# Reading a nanobody interface on profilin-1, substitution by substitution

A threonine on a helix near the N-terminus sits at the heart of the site studied here, flanked by small alanines and a tyrosine. It belongs to profilin-1, an actin-binding protein from Caenorhabditis elegans, and the binder is a 125-residue nanobody. All structures and binding outcomes here are computed, not measured.

Target sequence: MSGWNAYIDTMTAAAPSIKRCAIVGAADGSVWARTEADNVFKASEEELKTFVALFNDVTQVPAKGADIEGVHYVVPRTEESLIFGKKENTGFFAVKTKSAVLIAVYEGPNEVAAQVRKAVESMQTYLNNAGY

Starting nanobody: QLQLQESGPGLVKPSETLSLTCTVSGGSVRNPGYVWGWIRQPPGKGLEWIGHITFIGLTNYNPSLENRVTISVDTSKNQFSLKLSSVTAADTAVYYCARARASRDFTHPDYYAYRGQGTLVTVSS

Predicted structure:
Amino acid sequence: MSGWNAYIDTMTAAAPSIKRCAIVGAADGSVWARTEADNVFKASEEELKTFVALFNDVTQVPAKGADIEGVHYVVPRTEESLIFGKKENTGFFAVKTKSAVLIAVYEGPNEVAAQVRKAVESMQTYLNNAGY
Amino acid sequence: QLQLQESGPGLVKPSETLSLTCTVSGGSVRNPGYVWGWIRQPPGKGLEWIGHITFIGLTNYNPSLENRVTISVDTSKNQFSLKLSSVTAADTAVYYCARARASRDFTHPDYYAYRGQGTLVTVSS
Repeated sequence: MSGWNAYIDTMTAAAPSIKRCAIVGAADGSVWARTEADNVFKASEEELKTFVALFNDVTQVPAKGADIEGVHYVVPRTEESLIFGKKENTGFFAVKTKSAVLIAVYEGPNEVAAQVRKAVESMQTYLNNAGY
Repeated sequence: QLQLQESGPGLVKPSETLSLTCTVSGGSVRNPGYVWGWIRQPPGKGLEWIGHITFIGLTNYNPSLENRVTISVDTSKNQFSLKLSSVTAADTAVYYCARARASRDFTHPDYYAYRGQGTLVTVSS
């Protein structure tokens, strides 16, 4: 999905605290694009399939937590199209669009988390408006 | 071929707002994978990164300037703009609008290789 790499690049430019991120298919977790090279987003197909299925009922996620890149995160809260995970000084935001799930993994305090959330939600809005 | 053209007043009084517009032709400000930025070169000094805007409307600014800087985009006119408030003589510089590939290494002026011709803005009483 060579065209989708530009969206990954936009995310990391918009919120530089994003360490790794990916755009994956909402139905099956297939990778459309991800950060590469020095910051490879590494999650198995099996893990991503399980992860995107969390959006089928986000209310169950806080009790279970979530796994990404082999790392288990506590999920303090969710919203209908957003999952926020925390582990120590790291975390992730994941948002669902019509066709995709955007996943951004970051390091840093709450101020950094807010910047990352704004970036993923802005991209979510853009992709939904474009029909994805 | 992509072209960038700065426009705006060349003389600004101290304490007022410096306002510049960059008109993009031969390309689109909505193009994913690029950021649209402003850099400047004060007399006798090196290039200084001011900030950039992404096609989704999010900005990053040089921390030394961020309290005074606003960068915006007008996609209908294919333009992006700089406002720098409360200017002093230290803000006298040649200002360039520029495009760079989106990357996390956005603070180095050298990443903004596609630049306009530049416009001198003088801050003087």

Substitutions are always in the binder. Each mutant is built on, and compared with, the current lead, which at first is the starting nanobody.

## 1. G33Y

Q: G33 in CDR1 hydrogen-bonds through its backbone to that central threonine, target T10. Is G33Y predicted to be a poorer binder than the current lead?

A: No, an equivalent one, and the lead stays. The tyrosine rests against target S2 and A6 and hydrogen-bonds to the backbone of M1 and S2. Binder P32 takes over the T10 bond but leaves target Y7, while binder I56 leaves target Y126. Gains and losses may cancel.

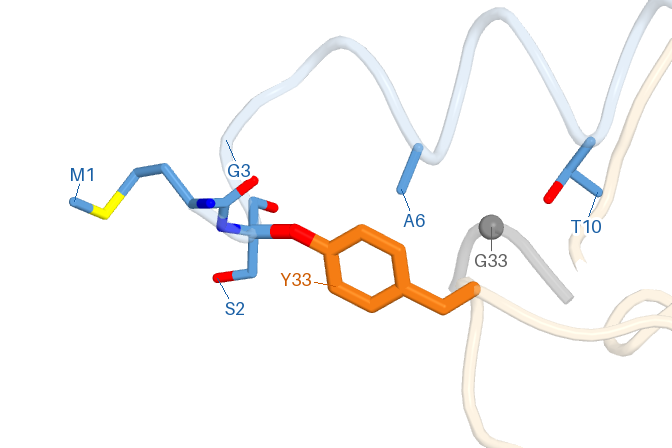
G33Y, with the old residue in gray, the new one in orange and target M1, S2, G3, A6 and T10 in blue. Only one of the repeated predictions is pictured each time, with dashes for its possible hydrogen bonds; only those that persist from model to model count as bonds in the text.

## 2. A102K

Q: A102 in CDR3 lies against target D9. Is A102K expected to bind less well than the current lead?

A: Yes, less well, so alanine stays. Lysine beside aspartate suggests a salt bridge, but the modelled complex is too uncertain to show one. A long side chain may not fit here.

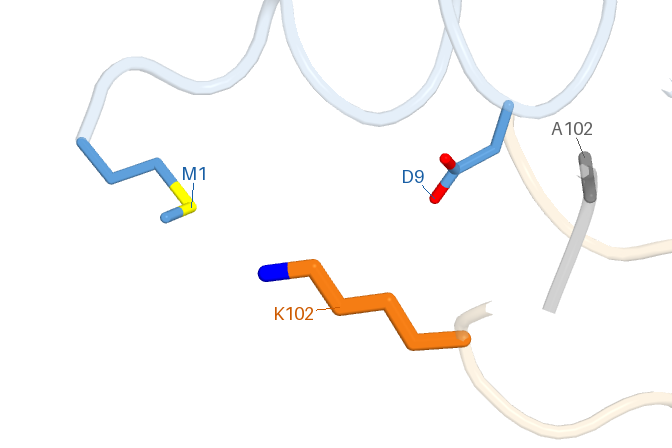
A102K with target M1 and D9, the lead superposed on the mutant's pose.

## 3. F55G and A102Q

Q: F55 in CDR2 nestles among target Y7, T10, M123 and Y126, while binder A102 meets target D9. Does F55G with A102Q raise predicted binding?

A: It doesn't; it lowers it sharply, and both are dropped. No reliable structure emerges. Removing a ring that bridges two helices is plausibly costly, but the substitutions' effects cannot be separated.

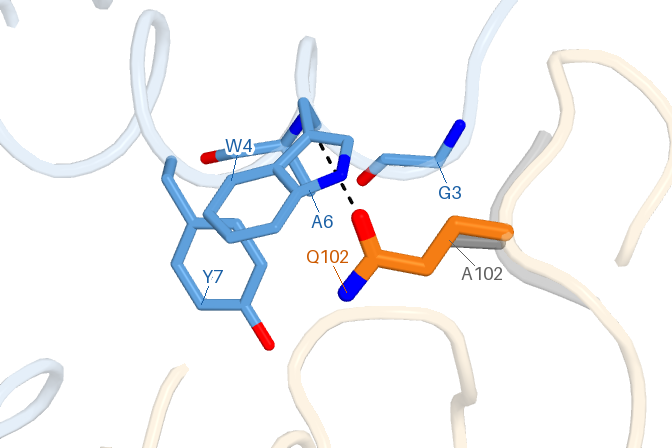
A102Q with target G3, W4, A6 and Y7, the lead superposed on the mutant's pose.

## 4. L58Y

Q: L58 in CDR2 touches target A14, K118 and A119. Does L58Y give better computed affinity than the current lead has?

A: No, poorer, and leucine remains. The tyrosine's placement is uncertain. Alanine methyls and a lysine's hydrocarbon stem may suit leucine better than a longer, polar-tipped ring.

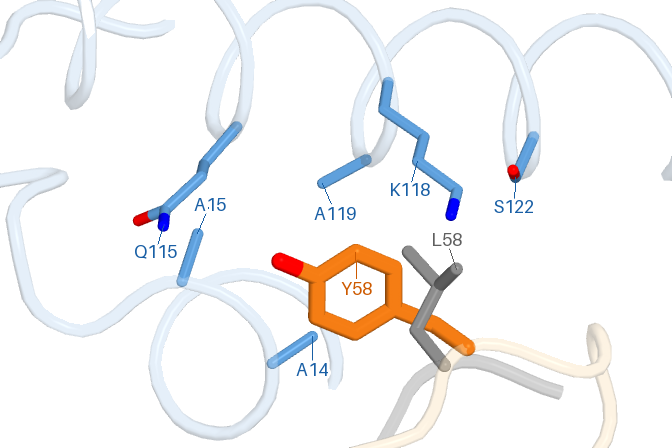
L58Y with target A14, Q115, K118 and A119.

## 5. I56Y

Q: I56 in CDR2 sits against target T10, M123 and Y126. Is I56Y modelled as a poorer binder than the current lead?

A: Yes, a poorer binder, so it is set aside. Its contacts cannot be trusted, but the ring may crowd binder F55, which shares this largely nonpolar patch.

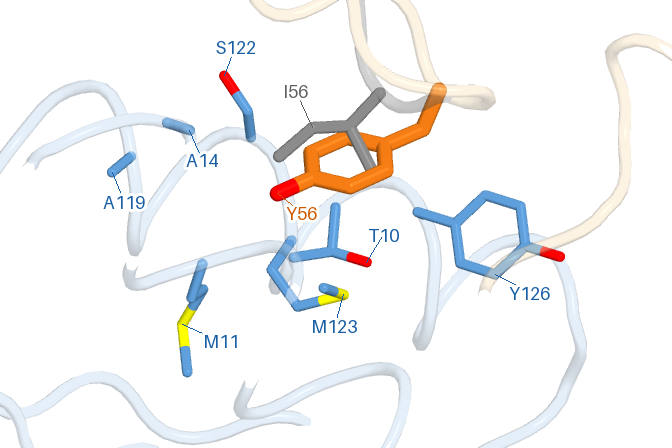
I56Y with target T10, S122, M123 and Y126.

## 6. R104L

Q: R104 in CDR3 leans on target T12 and hydrogen-bonds to the backbone of P16 and I18. Is R104L predicted to bind less well?

A: Yes, less well, and arginine is retained. The mutant's geometry is unresolved. Leucine's side chain cannot donate hydrogen bonds to the target loop, which probably contributes.

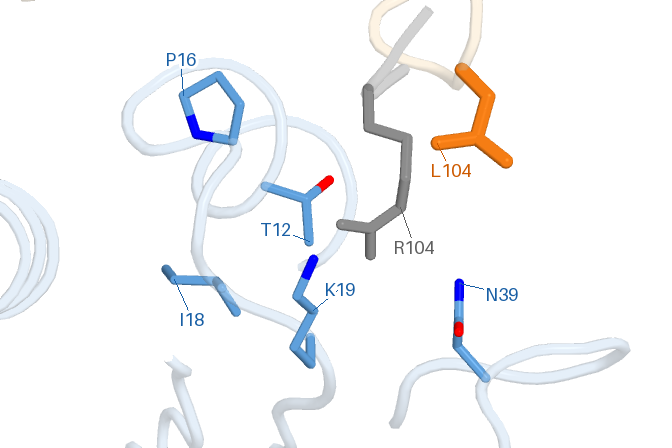
R104L with target T12, P16, I18, K19 and N39.

## 7. G33A

Q: G33A adds just a methyl to the glycine whose backbone bonds to target T10. Does it raise computed binding?

A: It doesn't; it lowers it, and glycine stays. There is no dependable structure to explain this. Size alone is an unlikely cause, since the larger tyrosine is tolerated.

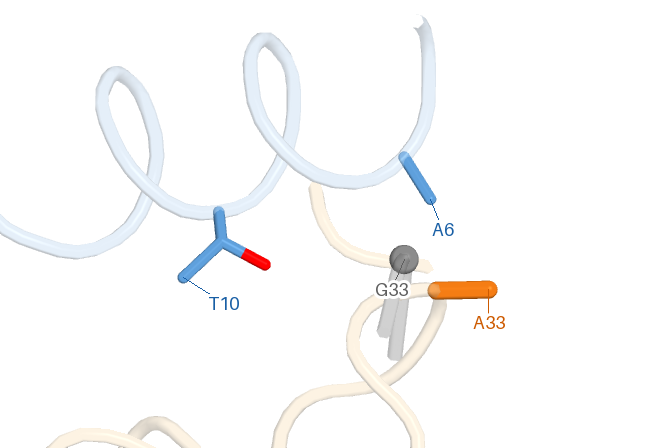
G33A with target A6 and T10.

## 8. P32W

Q: P32 in CDR1 rests on target Y7. Does P32W give better predicted affinity?

A: No, poorer affinity, so proline is kept. The model cannot place this mutant securely. Proline restricts the backbone and offers a compact surface to an aromatic ring, and tryptophan may sacrifice both.

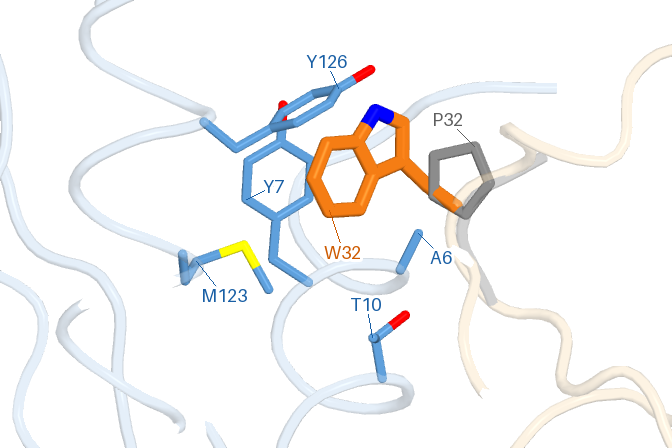
P32W with target A6, Y7, T10, M123 and Y126.

## 9. S103Y

Q: S103 in CDR3 only grazes target D9 and A13. Is S103Y expected to be a poorer binder than the current lead?

A: Yes, a poorer one, and serine stays. The new arrangement is uncertain. Light contact need not mean spare room, and the gap may be too narrow for a ring.

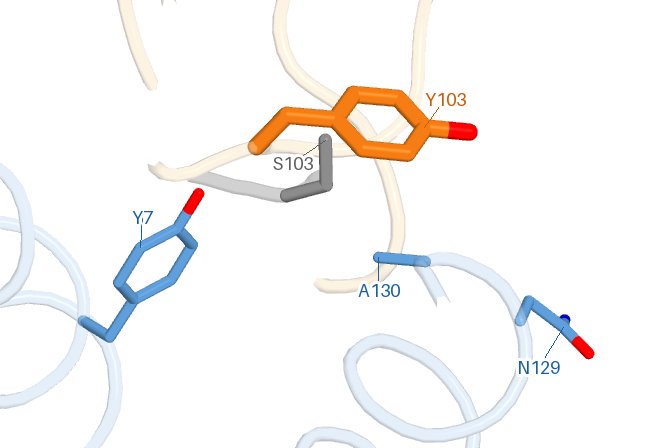
S103Y with target Y7, N129 and A130, the lead superposed on the mutant's pose.

## 10. D105Y

Q: D105 in CDR3 makes no lasting contact with the target. Is D105Y computed to bind less well?

A: No, it is predicted to bind better and becomes the current lead. Y105 has no consistent contact either, but binder H52 now meets target A13, and binder T54 meets target T10. The effect seems indirect, perhaps through loop shape or the removal of a negative charge.

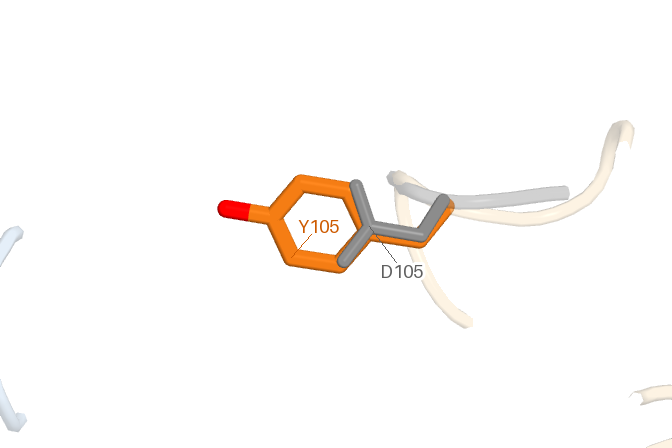
D105Y, with no target residue near enough to draw.

## 11. R30Y and N60F

Q: R30 in CDR1 has no regular target partner, whereas N60 in CDR2 hydrogen-bonds to the backbone of target A13 and A14. Does R30Y with N60F raise modelled binding?

A: It doesn't; it lowers it greatly, and neither is kept. The complex is poorly defined. Phenylalanine cannot reproduce the amide's hydrogen bonds, a plausible cost, although R30Y may contribute too.

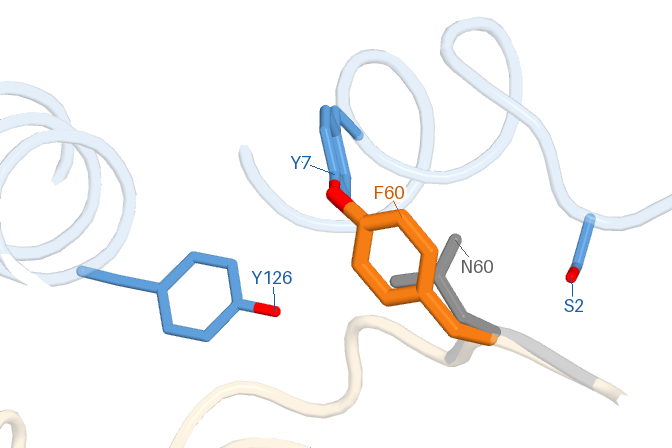
N60F with target S2, Y7 and Y126, the lead superposed on the mutant's pose.

## 12. G33H and T54V

Q: Binder G33 bonds to target T10, and T54 in CDR2 covers target T10, A13 and A14. Does G33H with T54V give better predicted affinity?

A: No, about equal affinity, so the lead is unchanged. H33 touches target A6 and hydrogen-bonds to D9, while V54 keeps threonine's partners. Binder P32 picks up the T10 bond, and binder N60 reaches target P16 and Q115. However, binder H52 leaves target A13, and binder R104 loses target T12 and its bond to P16. These shifts may offset one another.

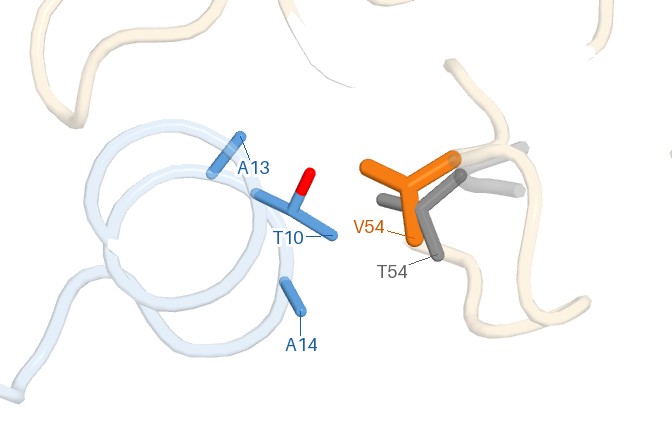
T54V with target T10, A13 and A14.

## 13. N60G

Q: N60G removes the side chain from the residue bonded to the backbone of target A13 and A14. Is this mutant predicted to be a poorer binder?

A: Yes, far poorer, and asparagine remains. No trustworthy structure results, but this lone substitution suggests that the amide matters, probably by satisfying exposed carbonyls at the end of the target helix.

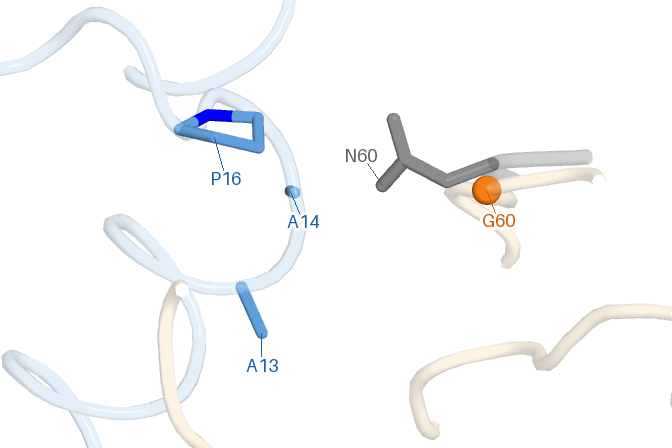
N60G with target A13, A14 and P16.

## 14. T54V and A100G

Q: Binder T54 lies over target T10, A13 and A14, while A100 in CDR3 lacks a stable target contact. Is T54V with A100G expected to bind less well?

A: No, it is predicted to bind far better, and both enter the current lead. V54 keeps the same partners, G100 gains none, and binder R104 loses target T12, so the contacts do not explain the gain. Valine may suit the methyl-rich patch, and glycine may let CDR3 settle differently. Neither is tested alone, so the credit belongs to the pair.

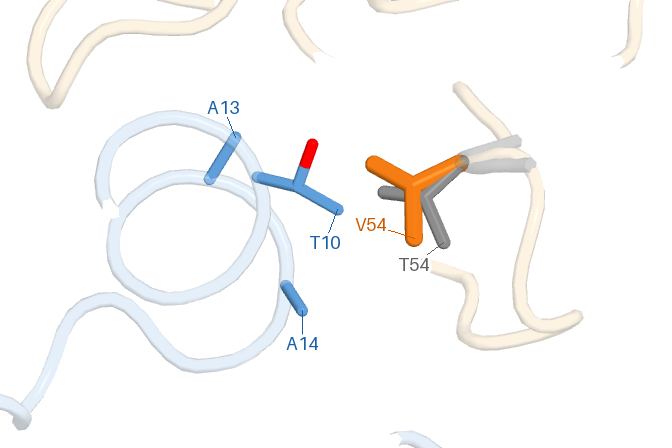
T54V beside target T10, A13 and A14.

## 15. P32Y

Q: Binder P32 now touches target A6 and Y7. Does P32Y raise predicted binding?

A: It doesn't; it lowers it steeply, so proline stays. The new contacts are unclear, but as with tryptophan, a large ring may disturb the fit of CDR1 against the helix.

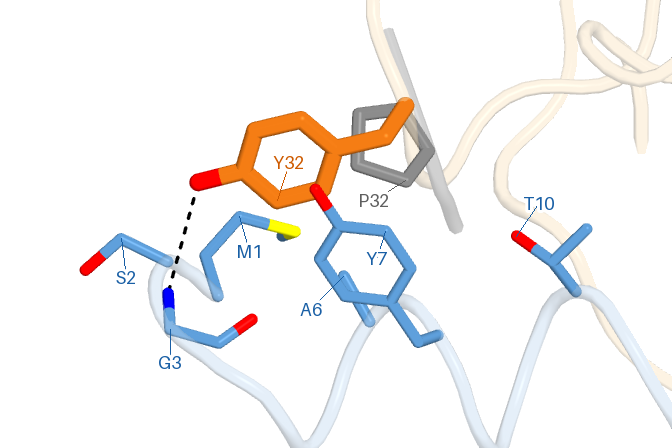
P32Y with target M1, S2, G3, A6, Y7 and T10.

## 16. P32Y and V54W

Q: Binder P32 meets target A6 and Y7, and binder V54 meets target T10, A13 and A14. Does P32Y with V54W give better computed affinity?

A: No, far poorer, and both are discarded. The model settles on no convincing arrangement. P32Y alone is already very damaging, so little can be concluded about V54W.

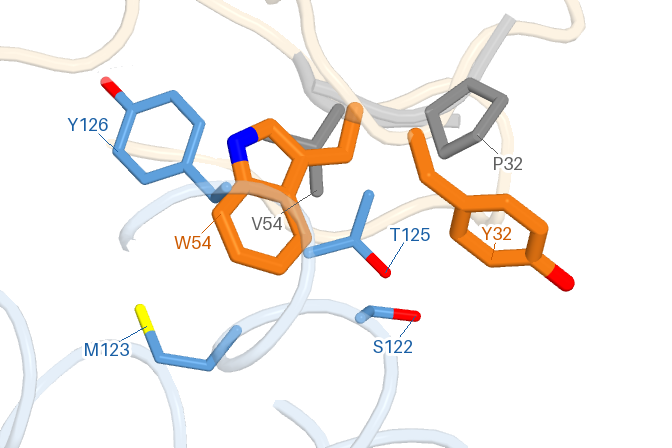
V54W and P32Y with target S122, M123, T125 and Y126, the lead superposed on the mutant's pose.

## 17. F106W

Q: F106 in CDR3 lies against target A13 and P16. Is F106W modelled as a poorer binder than the current lead?

A: No, an equivalent one, and phenylalanine stays. Tryptophan touches the same residues, suggesting that either ring covers this small nonpolar surface adequately.

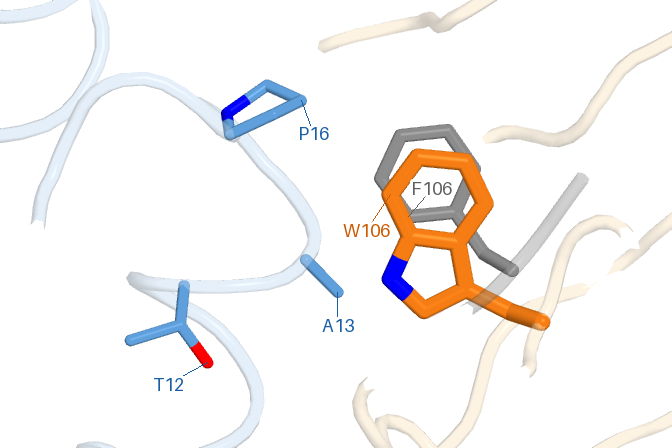
F106W with target T12, A13 and P16.

## 18. N31S

Q: N31 in CDR1 has no persistent target contact. Is N31S predicted to bind less well?

A: No, slightly better, and it becomes the current lead. Serine finds no lasting partner either, so the contacts leave this small gain unexplained.

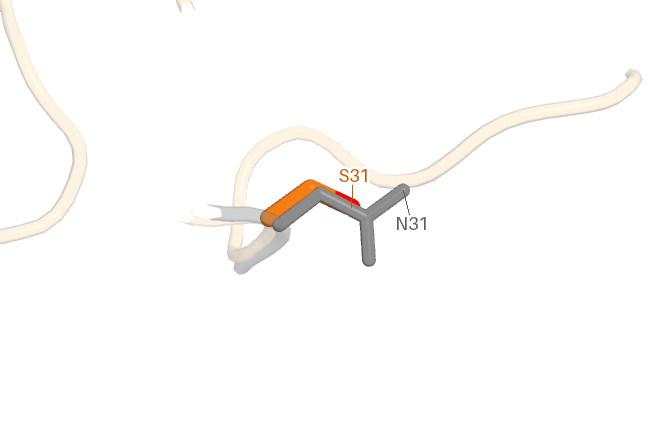
N31S, with no target residue near enough to draw.

## What the target asks of a binder

The best design overall carries N31S, T54V, A100G and D105Y. Its interface is modelled with confidence, and its predicted binding is far better than the starting nanobody's.

Final nanobody: QLQLQESGPGLVKPSETLSLTCTVSGGSVRSPGYVWGWIRQPPGKGLEWIGHIVFIGLTNYNPSLENRVTISVDTSKNQFSLKLSSVTAADTAVYYCARGRASRYFTHPDYYAYRGQGTLVTVSS

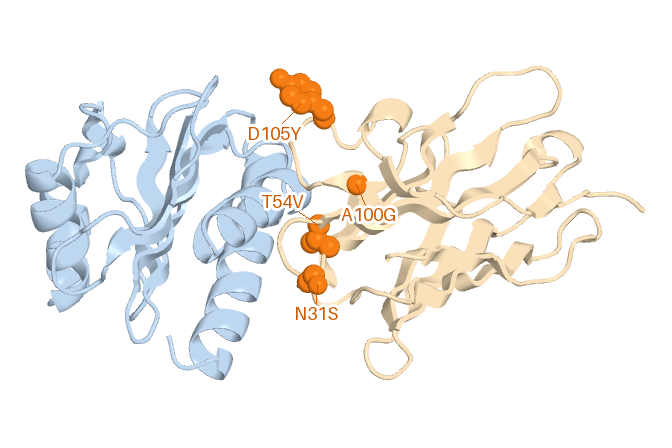
The final complex, with the target pale blue, the binder pale orange and side chains that differ from the start as orange spheres.

The predictions favor a closely fitted, nonpolar CDR2 surface across the target's helices. Binder V54 covers target T10, A13 and A14; binder F55 spans target Y7, T10, M123 and Y126; binder I56 meets target T10, S122 and M123; and binder L58 meets target A14, K118 and A119. Branched aliphatic side chains fare better than tyrosine at 56 and 58.

Beside this patch, they favor hydrogen-bond donors facing the target's backbone. Binder N60 bonds to target A13 and A14, binder R104 to target I18 and K19, and binder H52, never varied, to target A13. In CDR1, proline at 32 is preferred against target A6 and Y7, while position 106 in CDR3 accepts phenylalanine or tryptophan.

The predictions argue against large rings at binder positions 32 and 103, alanine at 33, lysine at 102, and removing the donors at 60 or 104. They favor preserving the size and bonding of the contact residues while also exploring neighboring loop positions, since every predicted improvement includes a substitution with no lasting target contact of its own.